# A minibinder for an Xcc1710-like domain

Let us begin with an arginine. It stands on a helix of our target, an Xcc1710-like domain-containing protein from Alphaproteobacteria, between an exposed strand edge and a largely nonpolar patch. Our starting binder, 79 residues long, reaches across all three.

The target: MVEVKTFGDGSDLQLIHGYGDGGFRVSQERYAGDLFLLPRQATSWNPPAHIDELGAGDLLPLMGDVPPPLLILGAGEAPMHPFFELGNALRGHGVAFEVLSTAAACRTWNVLMSEGRSAAAALVALP

The starting binder: EEHELGRYDPERLERRYDEREEKFKGSPEKAARFERLKEEARRKGKEDPEKYGEAYVDLVFVAVNRGADSLEEFFALLR

A model of the two together, with the target as the first chain:
Amino acid sequence: MVEVKTFGDGSDLQLIHGYGDGGFRVSQERYAGDLFLLPRQATSWNPPAHIDELGAGDLLPLMGDVPPPLLILGAGEAPMHPFFELGNALRGHGVAFEVLSTAAACRTWNVLMSEGRSAAAALVALP
Amino acid sequence: EEHELGRYDPERLERRYDEREEKFKGSPEKAARFERLKEEARRKGKEDPEKYGEAYVDLVFVAVNRGADSLEEFFALLR
């Protein structure tokens, strides 16, 4: 679990400054491709080619030993798949789950980080 | 084309709230929760609308789906 009150001790929050062109600008770095975020860690990730096939086994190893209470999936420009099975599986591990467009996920992520809240974001890059 | 976060457009903000509200038409409970949280988020967004206004639209949507009755309650769930 990430504590908000310690962010000034040499670790910077991973804030998203831009998205598009197949990647993201996070803090002072550009990441090509799909991205997985924790409050103080950005990791390239390789979801299934068909995002509808994404399962909890693809996500839980990225969240660490104590998963955050919420995972936000940024599932592309206009996600249509409801991901009910994935959400049910994550709930079984104590992780709430929301599917948003990648753009909405980026905006929501930054607010959660500015409020010092614990979450994860799994983001599919937009062209 | 890369998109920068944070540009404020009040007419777009209202369209975004309308779009999100439409998603809850089939659930009177979620629609009522959305309306309450929208008012709370509008107050918070007015404090820094160029930075946080549109992001609060998405946050209200998430909070409604989590069953929170206020933004304060929602943030407490994520501590």

Every structure here is predicted, and every verdict on binding is computed from those structures, not measured. Each mutant is made from, and compared with, the best binder so far, which we call the parent.

## 1. Positions 2, 61 and 75

We start with p.Glu2Lys, p.Phe61Trp and p.Phe75Tyr. Glu2 forms a salt bridge with target Arg25, Phe61 touches target Leu100, and Phe75 lies against target Leu112, Glu115 and Arg117. The binder is now predicted to bind far less readily. No reliable complex emerges. Lysine may repel Arg25, but we cannot separate the replacements.

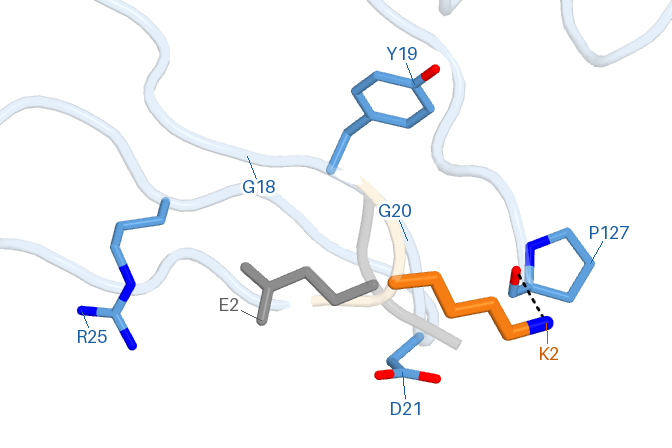
Here is p.Glu2Lys near target Asp21 and Arg25, with the old side chain gray, the new one orange and target residues blue. Throughout, dashed lines are the polar contacts of just the one model drawn; the text counts only contacts that most of the models share.

## 2. Positions 5 and 78

Next come p.Leu5Lys and p.Leu78Glu. Leu5 pairs its backbone with target His17 and nestles against Ile16, Tyr19 and Cys106; Leu78 meets target Pro69, Leu70, Arg117 and Ser118. Predicted association is disfavored relative to the parent. The binder moves, Lys5 finds no lasting partner, and Glu78 keeps only Pro69. Charges probably suit these greasy spots poorly.

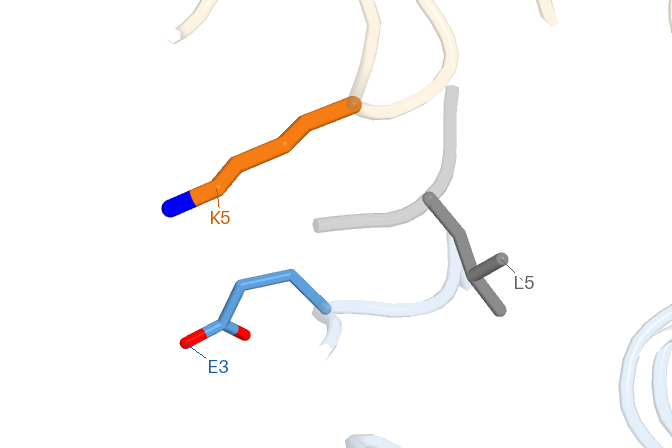
This is p.Leu5Lys near target Glu3, with the old binder overlaid on the new pose.

## 3. Position 75

Now take p.Phe75Ile alone, replacing the ring beside target Leu112, Glu115 and Arg117. The modelled interface binds worse, with no dependable placement. Isoleucine is also hydrophobic, so the ring's reach and flat face probably matter.

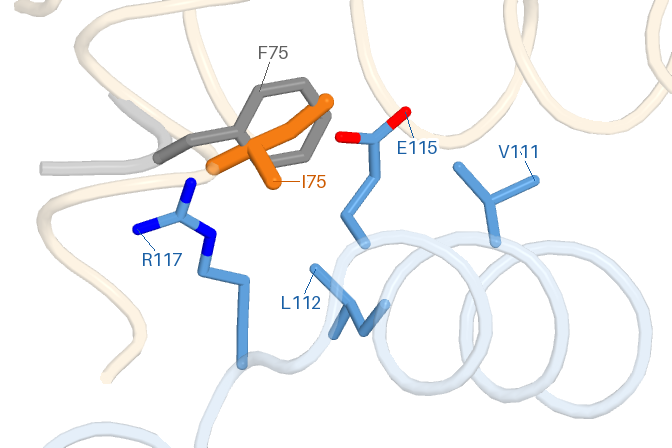
The p.Phe75Ile mutant is overlaid on the parent's pose, beside target Val111, Leu112, Glu115 and Arg117.

## 4. Positions 16 and 75

Here p.Phe75Gln replaces that same ring, while p.Arg16Phe removes a positive charge near target Arg107, our opening arginine. This binder greatly underperforms the parent in prediction, and its position is uncertain. Losing the ring again is a plausible cause, though Phe16 may contribute.

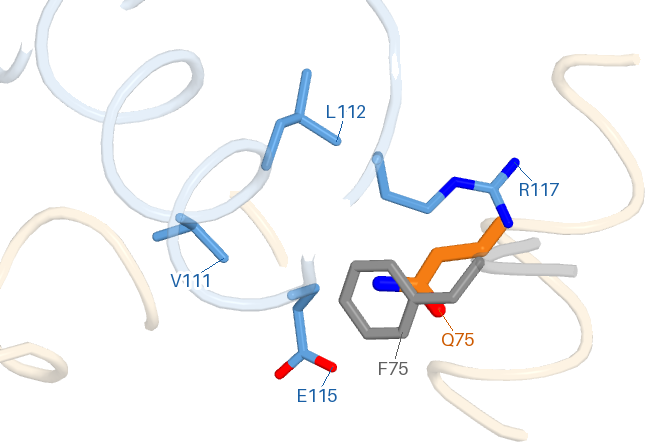
We see p.Phe75Gln among target Val111, Leu112, Glu115 and Arg117.

## 5. Positions 3 and 58

Consider p.His3Asp with p.Asp58Tyr. His3 pairs its backbone with target Tyr19; Asp58 touches target Ala104 and forms a salt bridge with Arg107. The computed effect is about neutral, so the parent stays. In a shifted arrangement, Asp3 takes over the bridge and Tyr58 meets target Leu100 and Ala104. Gains and losses may cancel.

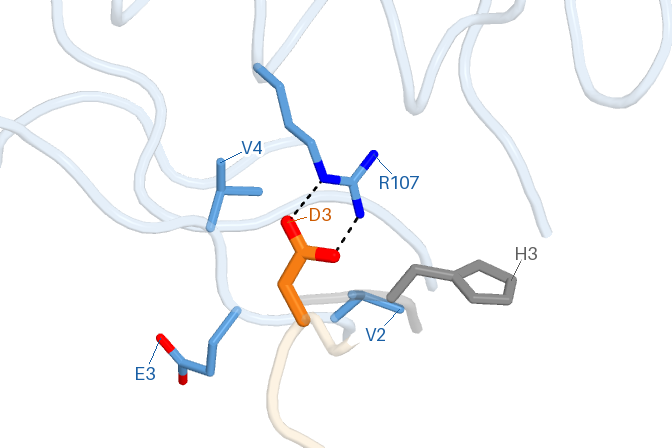
Here p.His3Asp appears with target Glu3 and Arg107, the old binder overlaid on the new pose.

## 6. Positions 1 and 55

We turn to p.Glu1Leu and p.Ala55Ile. Glu1 makes a backbone hydrogen bond to target Asp21, and Ala55 rests against target Arg107. With these in place, the binder is expected to fall far short of the parent. It has no convincing docked position; perhaps isoleucine crowds the target helix.

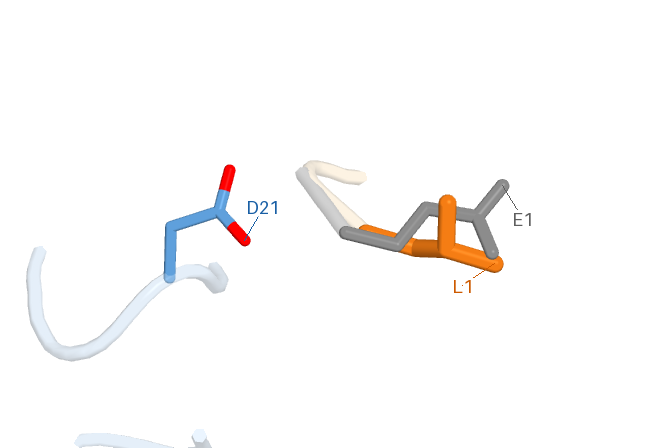
This view shows p.Glu1Leu beside target Asp21.

## 7. Position 78

In p.Leu78Ile, we change the leucine touching target Pro69, Leu70 and Arg117, whose backbone bonds to Ser118. The binder is predicted to bind less readily, and cannot be placed with confidence. Only the branch point moves, which suggests that shape matters here.

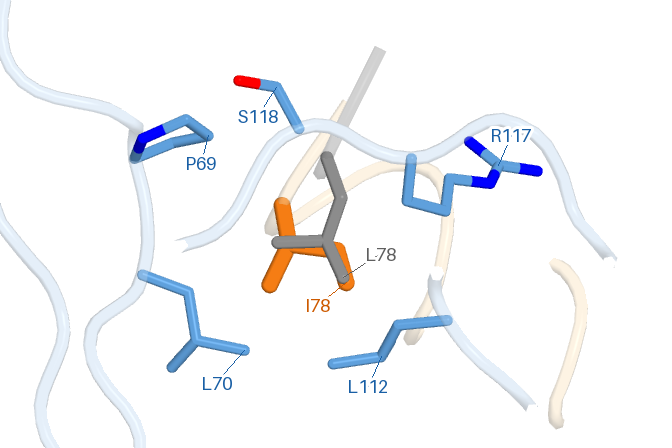
We see p.Leu78Ile among target Pro69, Leu70, Leu112, Arg117 and Ser118.

## 8. Position 66

With p.Arg66Met, we replace an arginine lying against target Ala96. Predicted association is strongly favored over the parent, and this mutant succeeds it. Met66 keeps Ala96 and adds target Leu70; a flexible, uncharged chain probably suits that nonpolar surface. The binder also resettles: its Glu50 and Lys51 form salt bridges with target Lys5 and Glu115, while its hydrogen bonds to Asp21 disappear.

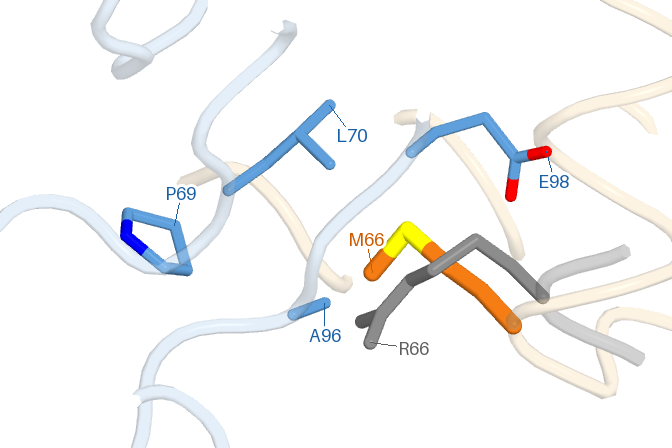
Here is p.Arg66Met with target Pro69, Leu70, Ala96 and Glu98.

## 9. Position 66 again

Now p.Met66Phe puts a ring where methionine touches target Leu70 and Ala96. The modelled interface binds worse. Phenylalanine reaches both residues, but contacts elsewhere rearrange, and the bridge to target Lys5 goes. A rigid ring may fit less comfortably.

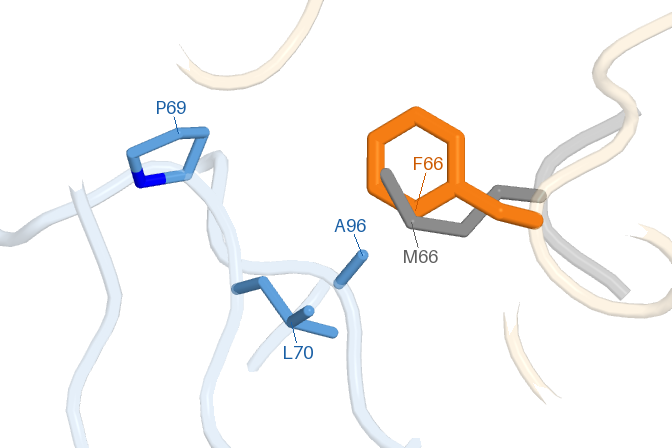
This is p.Met66Phe beside target Pro69, Leu70 and Ala96.

## 10. Positions 1 and 45

Next are p.Glu1Gln and p.Gly45Ala, where neither old residue steadily touches the target. This binder outperforms the parent in prediction, and we keep both replacements. Neither new residue makes a lasting contact, so contacts do not explain the gain. Alanine may steady the binder's second helix.

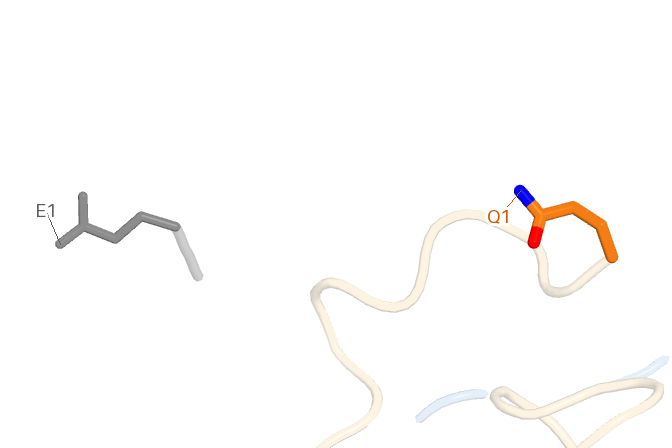
We see p.Glu1Gln, the old binder overlaid on the new pose, with no target residue close enough to draw.

## 11. Positions 23, 41 and 55

This mutant combines p.Lys23Arg, p.Ala41Leu and p.Ala55Gly. Of the old residues, only Ala55 consistently meets the target, at Arg107. The computed effect is favorable, and all three carry forward. Gly55 just grazes the target helix, while binder Gln1 and Glu2 engage target Asp21 and Arg25, and Met66 slips off Leu70. Glycine may allow closer seating, but no replacement is isolated.

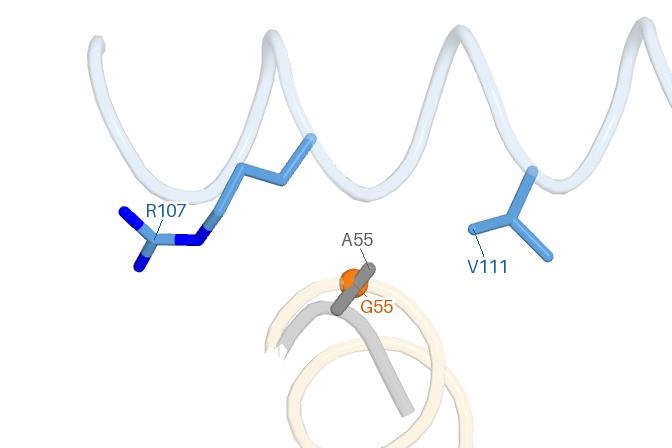
Here p.Ala55Gly faces target Arg107 and Val111.

## 12. Positions 5 and 54

Take p.Leu5Val and p.Glu54Arg. Leu5 sits against the target's strand edge, Cys106 and Arg107; Glu54 also touches Arg107. With these in place, the binder is expected to underperform the parent badly. Val5 keeps leucine's partners, whereas Arg54 loses steady contact. Repulsion from Arg107 is a likely contributor.

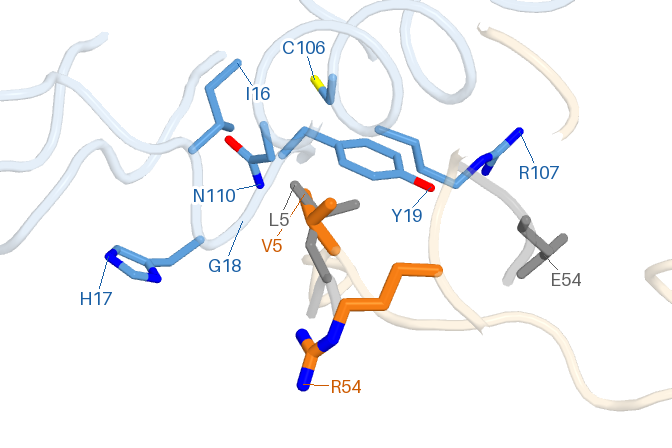
Both p.Leu5Val and p.Glu54Arg appear, with target residues including His17, Tyr19, Cys106 and Arg107.

## 13. Positions 5 and 16

Now p.Leu5Ala trims that same leucine, and p.Arg16Leu replaces an arginine touching target Arg107. The binder is predicted to bind less readily. It repositions, with Ala5 pairing its backbone to target Glu3 and Lys5 instead of His17, and Leu16 only brushing Arg107. Alanine may be too small to anchor the original pairing.

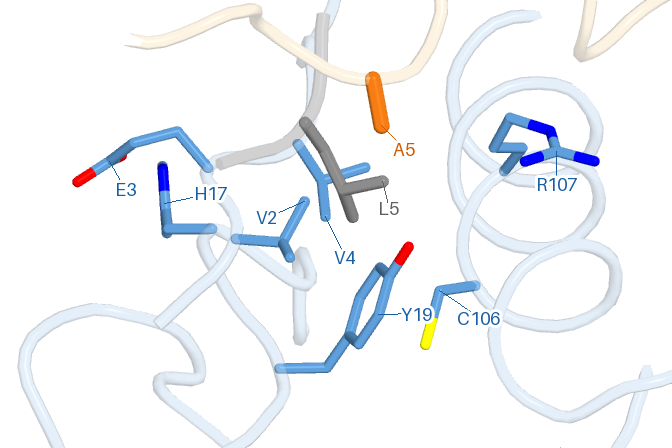
This is p.Leu5Ala near target Glu3, His17, Tyr19 and Arg107, the old binder overlaid on the new pose.

## 14. Positions 1 and 62

Here we have p.Gln1Lys and p.Val62Ile. Gln1 makes a backbone hydrogen bond to target Asp21, and Val62 touches target Glu98. Predicted association is disfavored relative to the parent. Yet Lys1 keeps the bond, and Ile62 adds target Leu70 and Ile72. These contacts leave the loss unexplained.

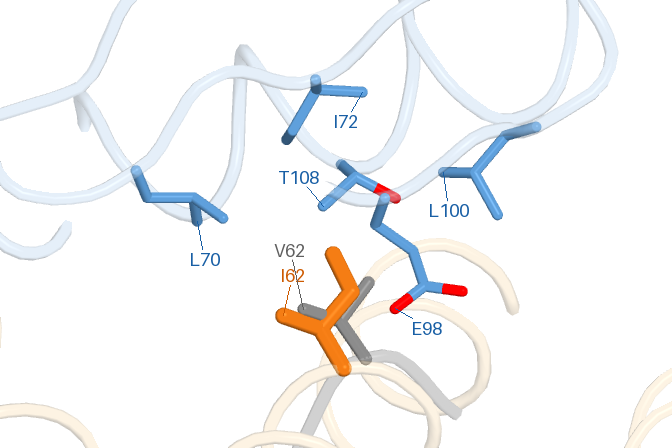
We see p.Val62Ile among target Leu70, Ile72, Glu98 and Leu100.

## 15. Positions 16 and 51

Consider p.Arg16Gln and p.Lys51Met. Arg16 lies against target Arg107, and Lys51 forms a salt bridge with target Glu115. The modelled interface binds much worse. Both new side chains merely skim those partners. The lost bridge probably hurts, and Arg16 may be useful despite the neighboring positive charge.

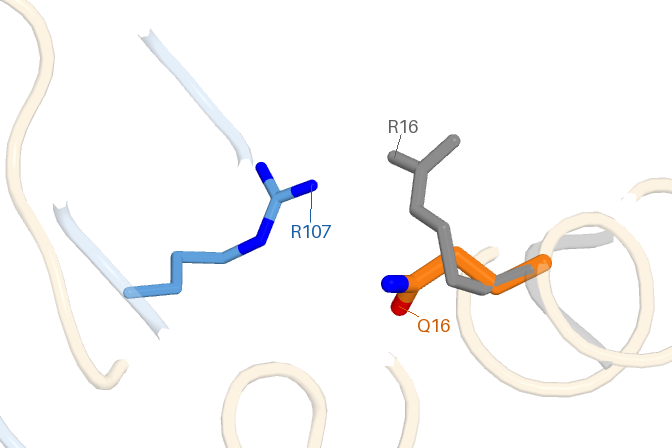
Here is p.Arg16Gln beside target Arg107.

## 16. Positions 3, 16 and 66

We combine p.His3Tyr, p.Arg16Asp and p.Met66Phe, whose old residues touch target Tyr19, Arg107 and Ala96, respectively. This binder greatly underperforms the parent in prediction. Tyr3 preserves the strand pairing and Phe66 adds target Leu70, but Asp16 forms no bridge to Arg107. Phe66 has already cost us on its own, and losing Arg16 may compound that.

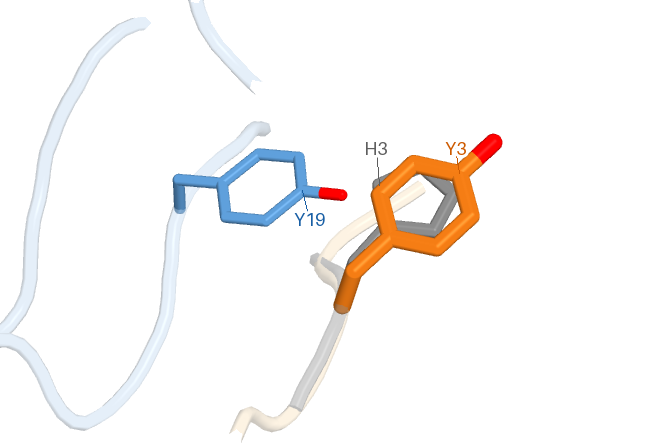
This view shows p.His3Tyr against target Tyr19.

## 17. Positions 59 and 61

Now take p.Leu59Ala and p.Phe61Tyr. Leu59 touches target Leu112, and Phe61 touches target Leu100. The computed effect is favorable, and we keep both. Tyr61 retains Leu100, Ala59 makes only glancing contact, and binder Phe75 and Leu78 gain contact with Leu112. The smaller residue may make room for them, though tyrosine could also contribute.

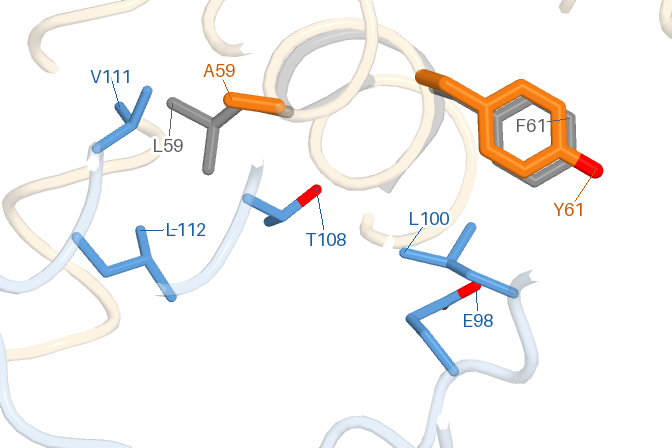
Both p.Leu59Ala and p.Phe61Tyr appear with target Glu98, Leu100, Thr108, Val111 and Leu112.

## What this target wants

Mutant 17 is our best design, with a confidently modelled interface and far better predicted binding than the start. It carries p.Glu1Gln, p.Lys23Arg, p.Ala41Leu, p.Gly45Ala, p.Ala55Gly, p.Leu59Ala, p.Phe61Tyr and p.Arg66Met.

Its sequence: QEHELGRYDPERLERRYDEREERFKGSPEKAARFERLKEELRRKAKEDPEKYGEGYVDAVYVAVNMGADSLEEFFALLR

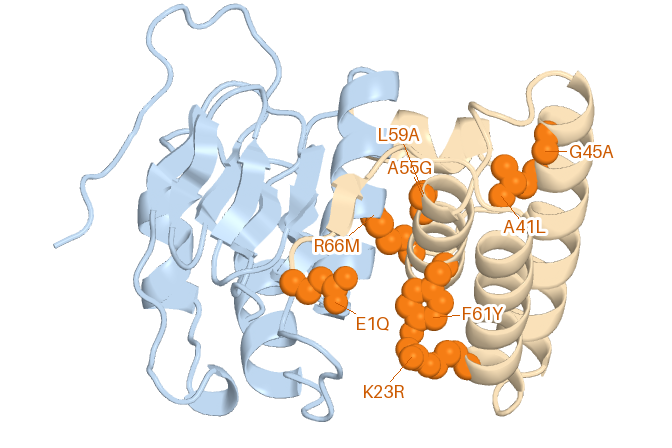
The whole final complex shows the target pale blue, the binder pale orange, and side chains differing from the start as orange spheres.

On the nonpolar patch, single replacements give the clearest guidance. The predictions favor binder Met66 against target Leu70 and Ala96, Phe75 against Val111, Leu112 and Arg117, and Leu78 beside Pro69 and Leu70. They disfavor arginine or phenylalanine at 66, and isoleucine at 75 or 78.

The rest comes from combined replacements and is more tentative. The predictions favor binder His3 and Leu5 pairing with the target's strand edge, a ring at 61 over target Leu100, and small residues at 55 and 59. Among charges, they favor binder Glu2 facing target Arg25, Lys51 facing Glu115, and Glu54 and Asp58 around Arg107. They caution against reversing the charge at 2 or 54, shrinking or charging Leu5, and removing Arg16: every mutant lacking that arginine is predicted to bind worse, even though it sits beside the target's own.